# Antibody Fv variants against a PqqD family protein

## The starting interface

The target was a PqqD family protein, possibly a single domain of it, and the binder was an antibody Fv. All structures and effects on binding described here were computed, not measured.

Target: MNDKNYQKKKNLKQRNMESKLLLYDLDKGSLIELNNSAKYIWSKIEDKTMDDLINDYAEHYGIEHEIAVIDVITVTDELIKNGFITEM

Starting design: VH: EVQLVESGGGVVQPGRSLRLSCAASGFTFRDYRMHWVRQAPGKGPEWVAVILGRINYTHSADSVKGRFTISRDNSFNTLYLQMNSLGPEDTAVYYCARMHFSKNVSLVNNDDNFWGQGTLVTVSS VL: QSVLTQPPSVSGAPGQRVTISCTGSSSKNVEFGNFHWYQQLPGRAPKLLIFDDNKRRSGVPDRFSGSKSGTSASLAITGLQTEDEAYYYCQSIDVRTATLVFGGGTKVTVL

Folding the sequences together gives this model.
Amino acid sequence: MNDKNYQKKKNLKQRNMESKLLLYDLDKGSLIELNNSAKYIWSKIEDKTMDDLINDYAEHYGIEHEIAVIDVITVTDELIKNGFITEM
Amino acid sequence: EVQLVESGGGVVQPGRSLRLSCAASGFTFRDYRMHWVRQAPGKGPEWVAVILGRINYTHSADSVKGRFTISRDNSFNTLYLQMNSLGPEDTAVYYCARMHFSKNVSLVNNDDNFWGQGTLVTVSS
Amino acid sequence: QSVLTQPPSVSGAPGQRVTISCTGSSSKNVEFGNFHWYQQLPGRAPKLLIFDDNKRRSGVPDRFSGSKSGTSASLAITGLQTEDEAYYYCQSIDVRTATLVFGGGTKVTVL
Repeated sequence: MNDKNYQKKKNLKQRNMESKLLLYDLDKGSLIELNNSAKYIWSKIEDKTMDDLINDYAEHYGIEHEIAVIDVITVTDELIKNGFITEM
Repeated sequence: EVQLVESGGGVVQPGRSLRLSCAASGFTFRDYRMHWVRQAPGKGPEWVAVILGRINYTHSADSVKGRFTISRDNSFNTLYLQMNSLGPEDTAVYYCARMHFSKNVSLVNNDDNFWGQGTLVTVSS
Repeated sequence: QSVLTQPPSVSGAPGQRVTISCTGSSSKNVEFGNFHWYQQLPGRAPKLLIFDDNKRRSGVPDRFSGSKSGTSASLAITGLQTEDEAYYYCQSIDVRTATLVFGGGTKVTVL
């Protein structure tokens, strides 16, 4: 498991809609869309280690730990790739 | 340009093992999850396994769980599939694939999907 | 056995519209993610055409379109051309198991 903490990009805009969150990179002009479970991960990404976030996610959604690993790492990978979070 | 080149396919007898390799180039391999997908003659593709790029975590189809192992060497930009206890049902073209689908995040570009040419594995006596 | 069912074949004359259905199996109690569509020419690997239900990959003609309703997805090809003769596969994610699933494929024949 990845024990590292992440930091959100500073120069970004967020638009919270009922079923999704839009993240906009003010430097690159890139845009991604997070569903409710990705919003959950985004809301906690700076405050928790990856292991704790995976455990919290699995408990919150009542799913198997193996599936939670895939979900959380997939969202984190997309956020890193698109420059919305960086490793501390 | 992205390239994925599979190798290691061939004809093997039932019960034997085979190791497939996939040489990757044209992208930062360690940043991408990688998949094996197989396609039996006359059938649709069947997903086999995924390995994550940043964390050494794997997930595989029930049909191969316990027999097949996906792995990678980020130093040599190479993806592997170790296939043990092969049977006739494992006969297929095996593709190395870069695929990036999420139920949670909507992608803004479609350049992430790329499949190699495949390598044929035939299990017969 | 695939949990995504496609018709084995569809056909149309040049210029016509054909549709390909992709229906989730109700007998499997499976929740699906977004649907994706691939074209496969003989001897080639599948190539992604449509992703996230209705988004065209760069370079794909706009005569290809995708849609989704519940656990069913559809690929439409309008203005059918001879080069569209190929196999087409739908793909989704089984949400509960985090596994990728493909349909059995549909051969499009241009008459």

Numbering is sequential along each chain. Binder residues are marked VH or VL, and unmarked residues belong to the target.

The Fv sat mainly along the target helix bearing Ile70, Ile73, Thr74, Glu78 and Lys81. CDR-H1 and CDR-H2 lay against this helix, CDR-H3 also made backbone hydrogen bonds to Glu33 and Asn35, and VL Ala98 rested on Ile67 and Ile70. Each variant was built on and compared with the baseline, the best design up to that point, and its substitutions were kept only if it became the new baseline.

## CDR-H3 and its neighbouring loops

Variant 1 combined VH N104R and L107F. The asparagine had hydrogen-bonded to Asn35 and Ser37 and contacted Val75, while the leucine lay against Glu78. Predicted affinity decreased. The phenylalanine added Ile32, but the arginine gave up Ser37 and Val75 for Asp71, suggesting a poor fit for a long, charged side chain.

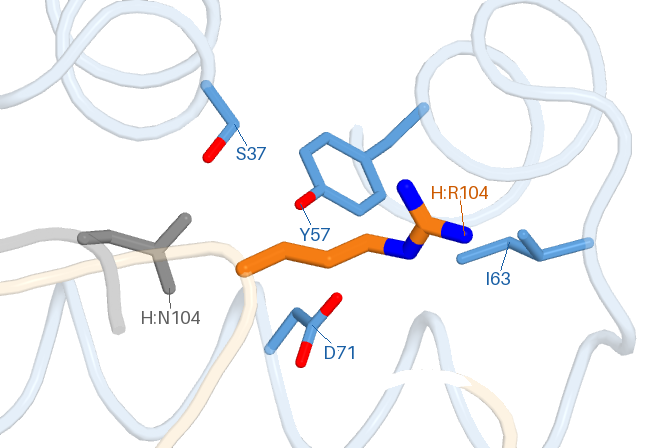
VH N104R near Ser37 and Asp71, with the old binder overlaid on the new pose (old side chain gray, new orange, target residues blue). Only one of the repeated predictions is pictured each time, with dashes for its possible hydrogen bonds; the text counts only contacts that most of the models share.

Variant 2 carried VH Y32E, Y57F, H59N and H100F, whose original residues met, respectively, Lys81; Glu66, Val69 and Ile70; Glu66 and Ile70; and Glu78. Predicted binding was essentially unchanged. VH Phe57 kept the tyrosine's contacts, and a new salt bridge from VH Glu32 to Lys81 may have offset lost hydrogen bonds to Glu66 and Glu78.

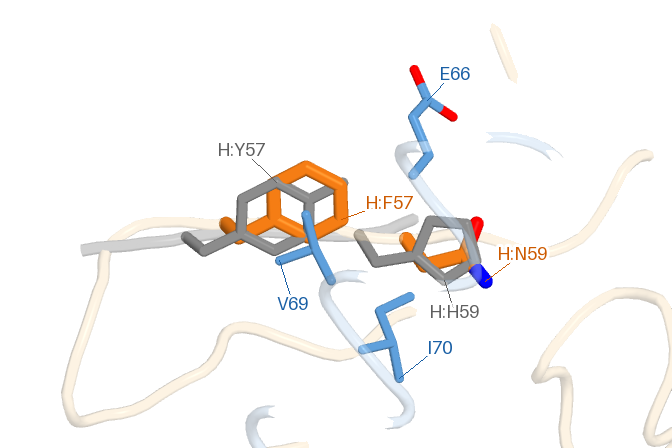
VH Y57F and H59N beside Glu66, Val69 and Ile70.

Variant 3 introduced VH G53A, at a position with no stable contact, and S102T, where serine grazed Thr74. Predicted affinity increased, making this the baseline. The alanine only brushed Asp77 and the threonine made no lasting contact, so contacts explain little; both may have restricted loop flexibility.

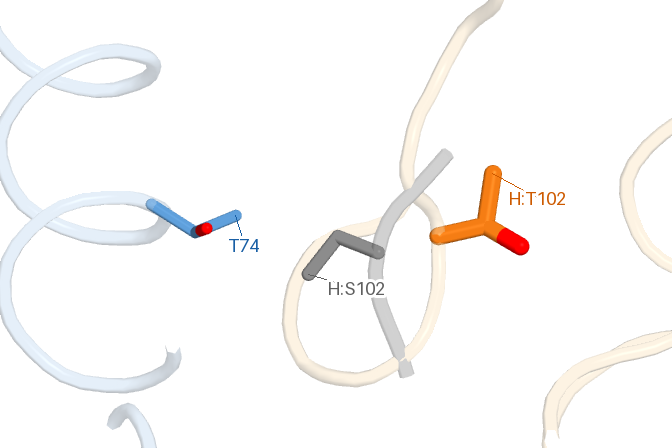
VH S102T near Thr74.

In variant 4, VH F101Y and S106N replaced a ring resting on Ile70 and a serine paired with the Glu33 backbone. Predicted affinity stayed about level. The tyrosine also reached Thr74 and the asparagine added a hydrogen bond to Glu33, perhaps repaying only the cost of shedding water.

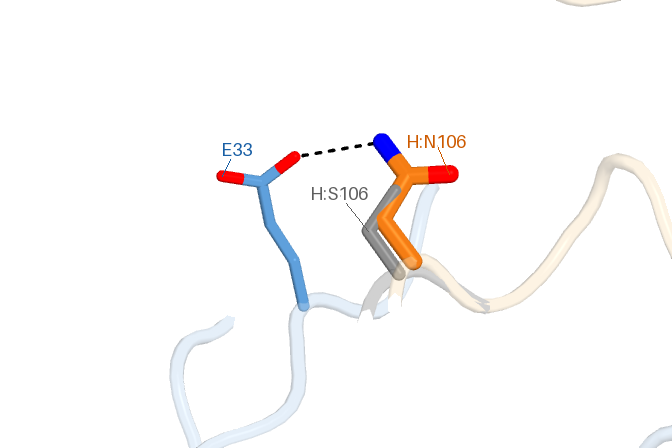
VH S106N beside Glu33.

## Along the helix from Ile67 to Lys81

Variant 5 paired VH L52F, at the contact with Ile73, with VL A98R, over Ile67 and Ile70. The modelled interface improved, and both were carried forward. The phenylalanine covered Thr74 as well, while the arginine retained both isoleucines and formed a salt bridge with Asp71. Arginine plausibly suited this site by laying its aliphatic stem on a hydrophobic patch and its charge beside an acid.

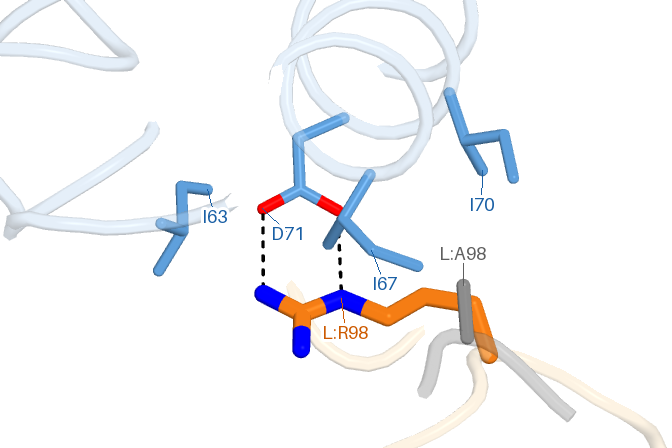
VL A98R among Ile63, Ile67, Ile70 and Asp71.

Variant 6 comprised VH R54Y, VH N109S and VL R96F. VH Arg54 had contacted Ile80 and paired with Glu87; the others only skimmed Leu31 and Ile67. Predicted binding was about the same. The tyrosine spread across Asp77, Ile80 and Lys81, apparently trading a salt bridge for comparable packing.

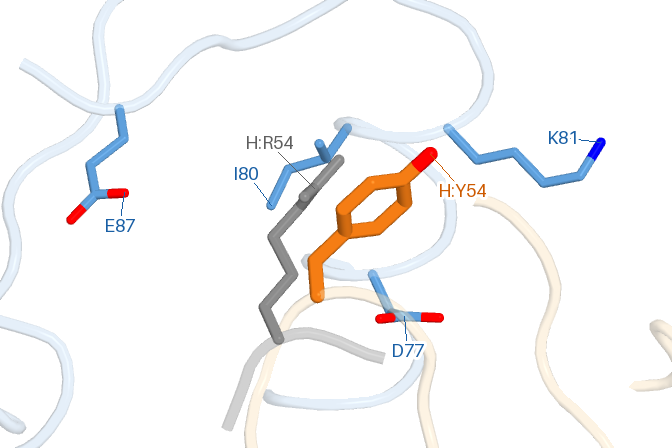
VH R54Y with Asp77, Ile80, Lys81 and Glu87.

Variant 7 brought together VH D31G, A53L, T102V and L107Y. The aspartate had grazed Lys81, the alanine's backbone bonded to Asp77, the threonine contacted Thr74, and the leucine sat loosely near Ile32 and Glu78. Predicted affinity was lower. The tyrosine hydrogen-bonded to Glu78 and Asn82 and VH Leu53 reached Ile80, but VH Arg54, Ile55 and Val105 each lost packing, suggesting that the added bulk displaced neighbours.

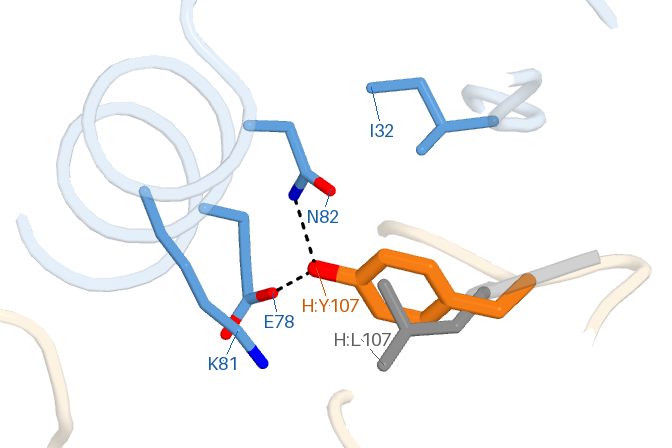
VH L107Y with Ile32, Glu78, Lys81 and Asn82.

## The site around Asn35 and the helix face

Variant 8 made VH K103L, N104F and S106K. The original residues held Asn35 or Glu33 through their backbones, and the asparagine also met Ser37 and Val75. Predicted binding was improved, and this became the baseline. The backbone bonds survived, the new lysine lay along Glu33, and VH Phe104 nestled among Asn35, Ser37, Asp71, Thr74 and Val75. Filling that site probably helped, although no substitution was tested alone.

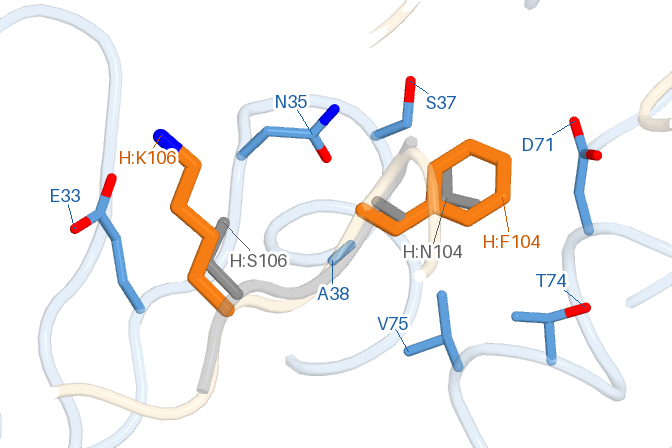
VH N104F and S106K with Glu33, Asn35, Ser37, Asp71, Thr74 and Val75.

Variant 9 applied VH F52L and D112S, removing a ring spanning Ile73, Thr74 and Asp77 and an acid paired with Lys81. It was expected to be a weaker binder. The leucine reached only Ile73, the serine lost the target, and the VH Arg33 salt bridge to Glu78 disappeared; any of these could have contributed.

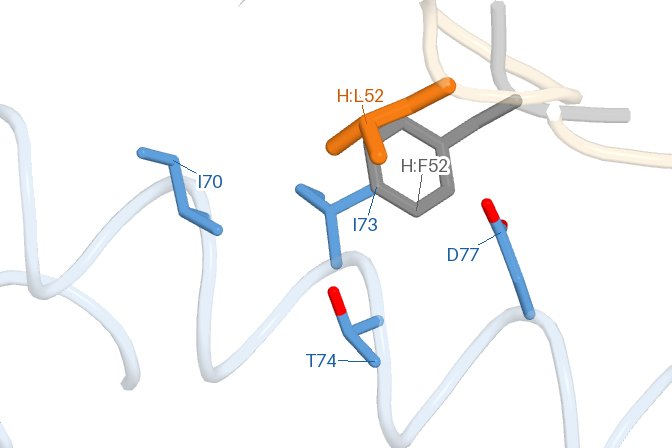
VH F52L with Ile70, Ile73, Thr74 and Asp77.

In variant 10, VH V105I enlarged a residue set against Ile32, Leu34 and Glu78, and VL R98E reversed the charge facing Asp71. Predicted affinity decreased sharply. The isoleucine kept its contacts and added Leu79, whereas the glutamate put like charges together, making repulsion the likelier cause.

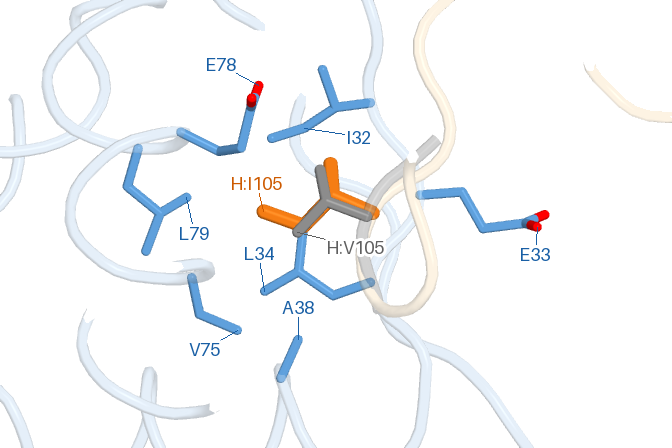
VH V105I among Ile32, Leu34, Val75, Glu78 and Leu79.

## Asp77, Glu78 and the strand edge

Variant 11 combined VH R33G, F52W and L107F. The arginine had bridged Asp77 and Glu78, the phenylalanine covered Ile73, Thr74 and Asp77, and the leucine was loosely engaged. Predicted binding was reduced. The tryptophan gained Ile70 and a hydrogen bond to Thr74 but left Asp77, and VH Phe107 met Ile32. These gains probably could not replace the lost salt bridges.

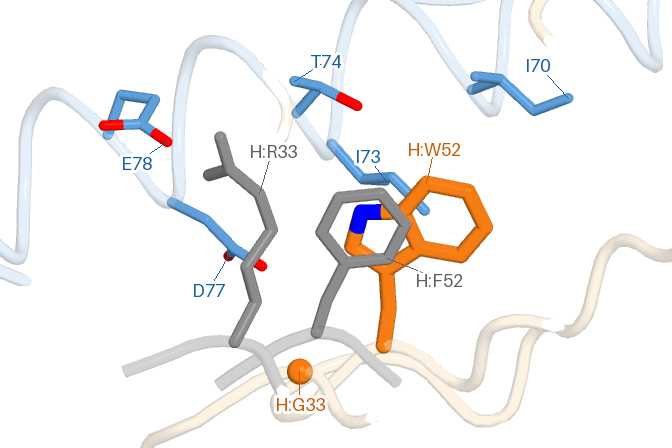
VH F52W and R33G with Ile73, Thr74, Asp77 and Glu78.

Variant 12 carried VH R33S, I55V and K106R with VL R98A. The original residues engaged, respectively, Asp77 and Glu78; Met50 and Ile73; Glu33; and Ile67, Ile70 and Asp71. The modelled interface deteriorated markedly. VH Arg106 preserved the Glu33 contacts, but the valine lost Met50 and the alanine kept only Ile70. Removing the salt bridges of both arginines was probably the main cost.

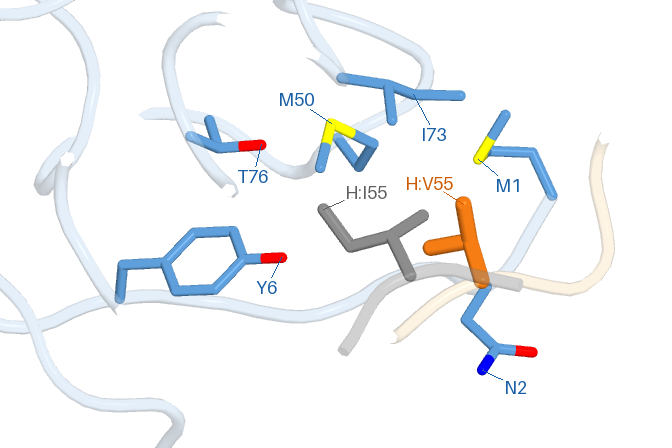
VH I55V near Met50, Ile73 and Thr76.

Variant 13 comprised VH A53I, L103F, V105G and K106R. The valine had rested against Ile32, Leu34 and Glu78, and the others made backbone bonds to Asp77, Asn35 and Glu33. Predicted affinity was far lower. The pose shifted, those backbone bonds were lost, and the glycine made no stable contact, consistent with CDR-H3 losing a hydrophobic anchor.

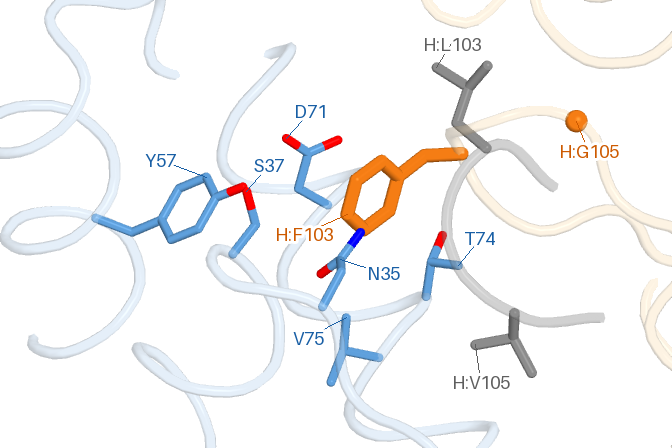
VH V105G and L103F near Asn35, Thr74 and Val75, with the old binder overlaid on the new pose.

## The flanks near Lys81 and Asn35

Variant 14 introduced VH D31V, where aspartate grazed Lys81, and L103K, where the backbone bonded to Asn35. It was expected to be a much weaker binder. The valine contacted Lys81 and the Asn35 bond persisted. VH Phe52 lost Asp77 and VH Thr102 lost Glu78, but these changes hardly explain so large a drop.

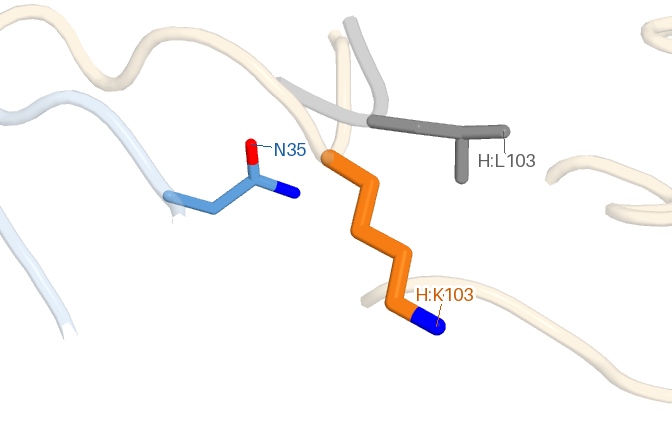
VH L103K beside Asn35.

Variant 15 used VH Y32Q and K106W to replace side chains lying against Lys81 and Glu33. Predicted affinity decreased. The tryptophan added Asn35, but the glutamine only skimmed Lys81 and VH Val105 lost Leu34, possibly because the large ring disturbed the loop.

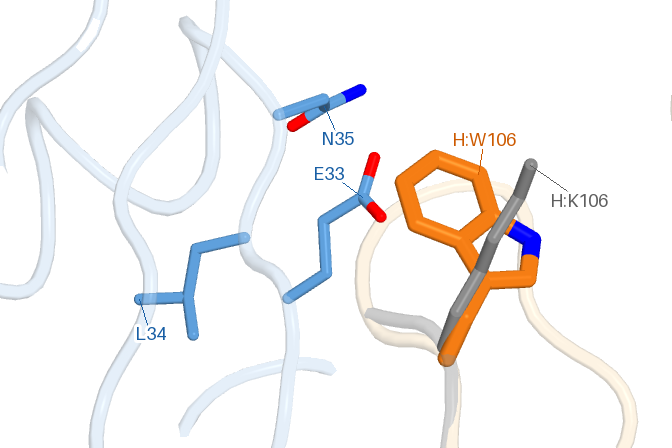
VH K106W with Glu33, Leu34 and Asn35.

Variant 16 placed tyrosines through VH F52Y, over Ile73, Thr74 and Asp77, and L103Y, beside Asn35. Predicted binding was reduced. The contacts persisted and VH Tyr52 added a hydrogen bond to Thr74, leaving no clear explanation; burying a hydroxyl may have been costly.

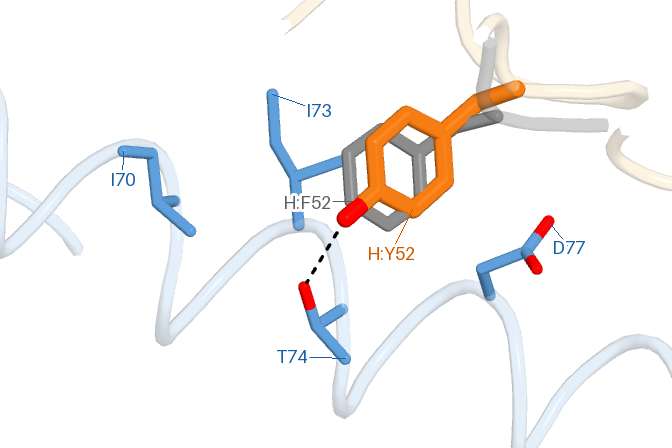
VH F52Y with Ile70, Ile73, Thr74 and Asp77.

Variant 17 combined VH D31L, R54S and L107S with VL N34D. The arginine had contacted Ile80, the other VH residues touched the target only lightly, and the VL asparagine had no stable contact. Predicted affinity was higher, and all were retained. VH Ser54 hydrogen-bonded to Lys4 and Asp77, and VH Arg33 to the Thr74 backbone. The other new residues remained peripheral, so a closer polar fit around Asp77 was a plausible reason.

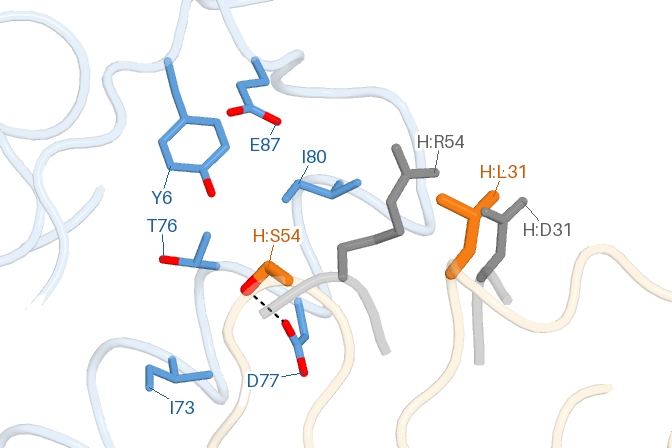
VH R54S and D31L near Thr76, Asp77, Ile80 and Glu87.

## What the target wants from a binder

Variant 17 was the best design overall, with a confidently modelled interface and predicted binding far better than at the start. It carried VH D31L, L52F, G53A, R54S, S102T, K103L, N104F, S106K and L107S, and VL N34D and A98R.

Final design: VH: EVQLVESGGGVVQPGRSLRLSCAASGFTFRLYRMHWVRQAPGKGPEWVAVIFASINYTHSADSVKGRFTISRDNSFNTLYLQMNSLGPEDTAVYYCARMHFTLFVKSVNNDDNFWGQGTLVTVSS VL: QSVLTQPPSVSGAPGQRVTISCTGSSSKNVEFGDFHWYQQLPGRAPKLLIFDDNKRRSGVPDRFSGSKSGTSASLAITGLQTEDEAYYYCQSIDVRTRTLVFGGGTKVTVL

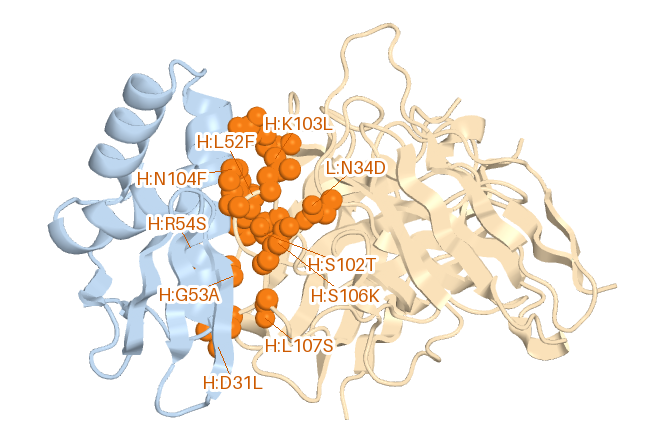
The final complex, with the target pale blue, the binder pale orange and side chains that differ from the start as orange spheres.

Although substitutions were always tested in groups, the predictions favored a consistent pattern. Charges complemented the helix: arginine at VH 33 for Asp77 and Glu78, arginine at VL 98 for Asp71, and aspartate at VH 112 for Lys81. Hydrophobic side chains covered the surface between them, with phenylalanine at VH 52 over Ile73 and Thr74, phenylalanine at VH 104 beside Val75, and valine at VH 105 against Ile32 and Leu34. The CDR-H3 backbone held Glu33 and Asn35, best with leucine at VH 103 and lysine at VH 106, while alanine and serine at VH 53 and 54 fitted against Asp77.

The predictions disfavored variants that removed either arginine, placed an acid opposite Asp71, stripped the side chain from VH 105, or added bulk at VH 53 or 107. Extra contacts alone did not raise predicted affinity, and the safer choices preserved the salt bridges and backbone pairing.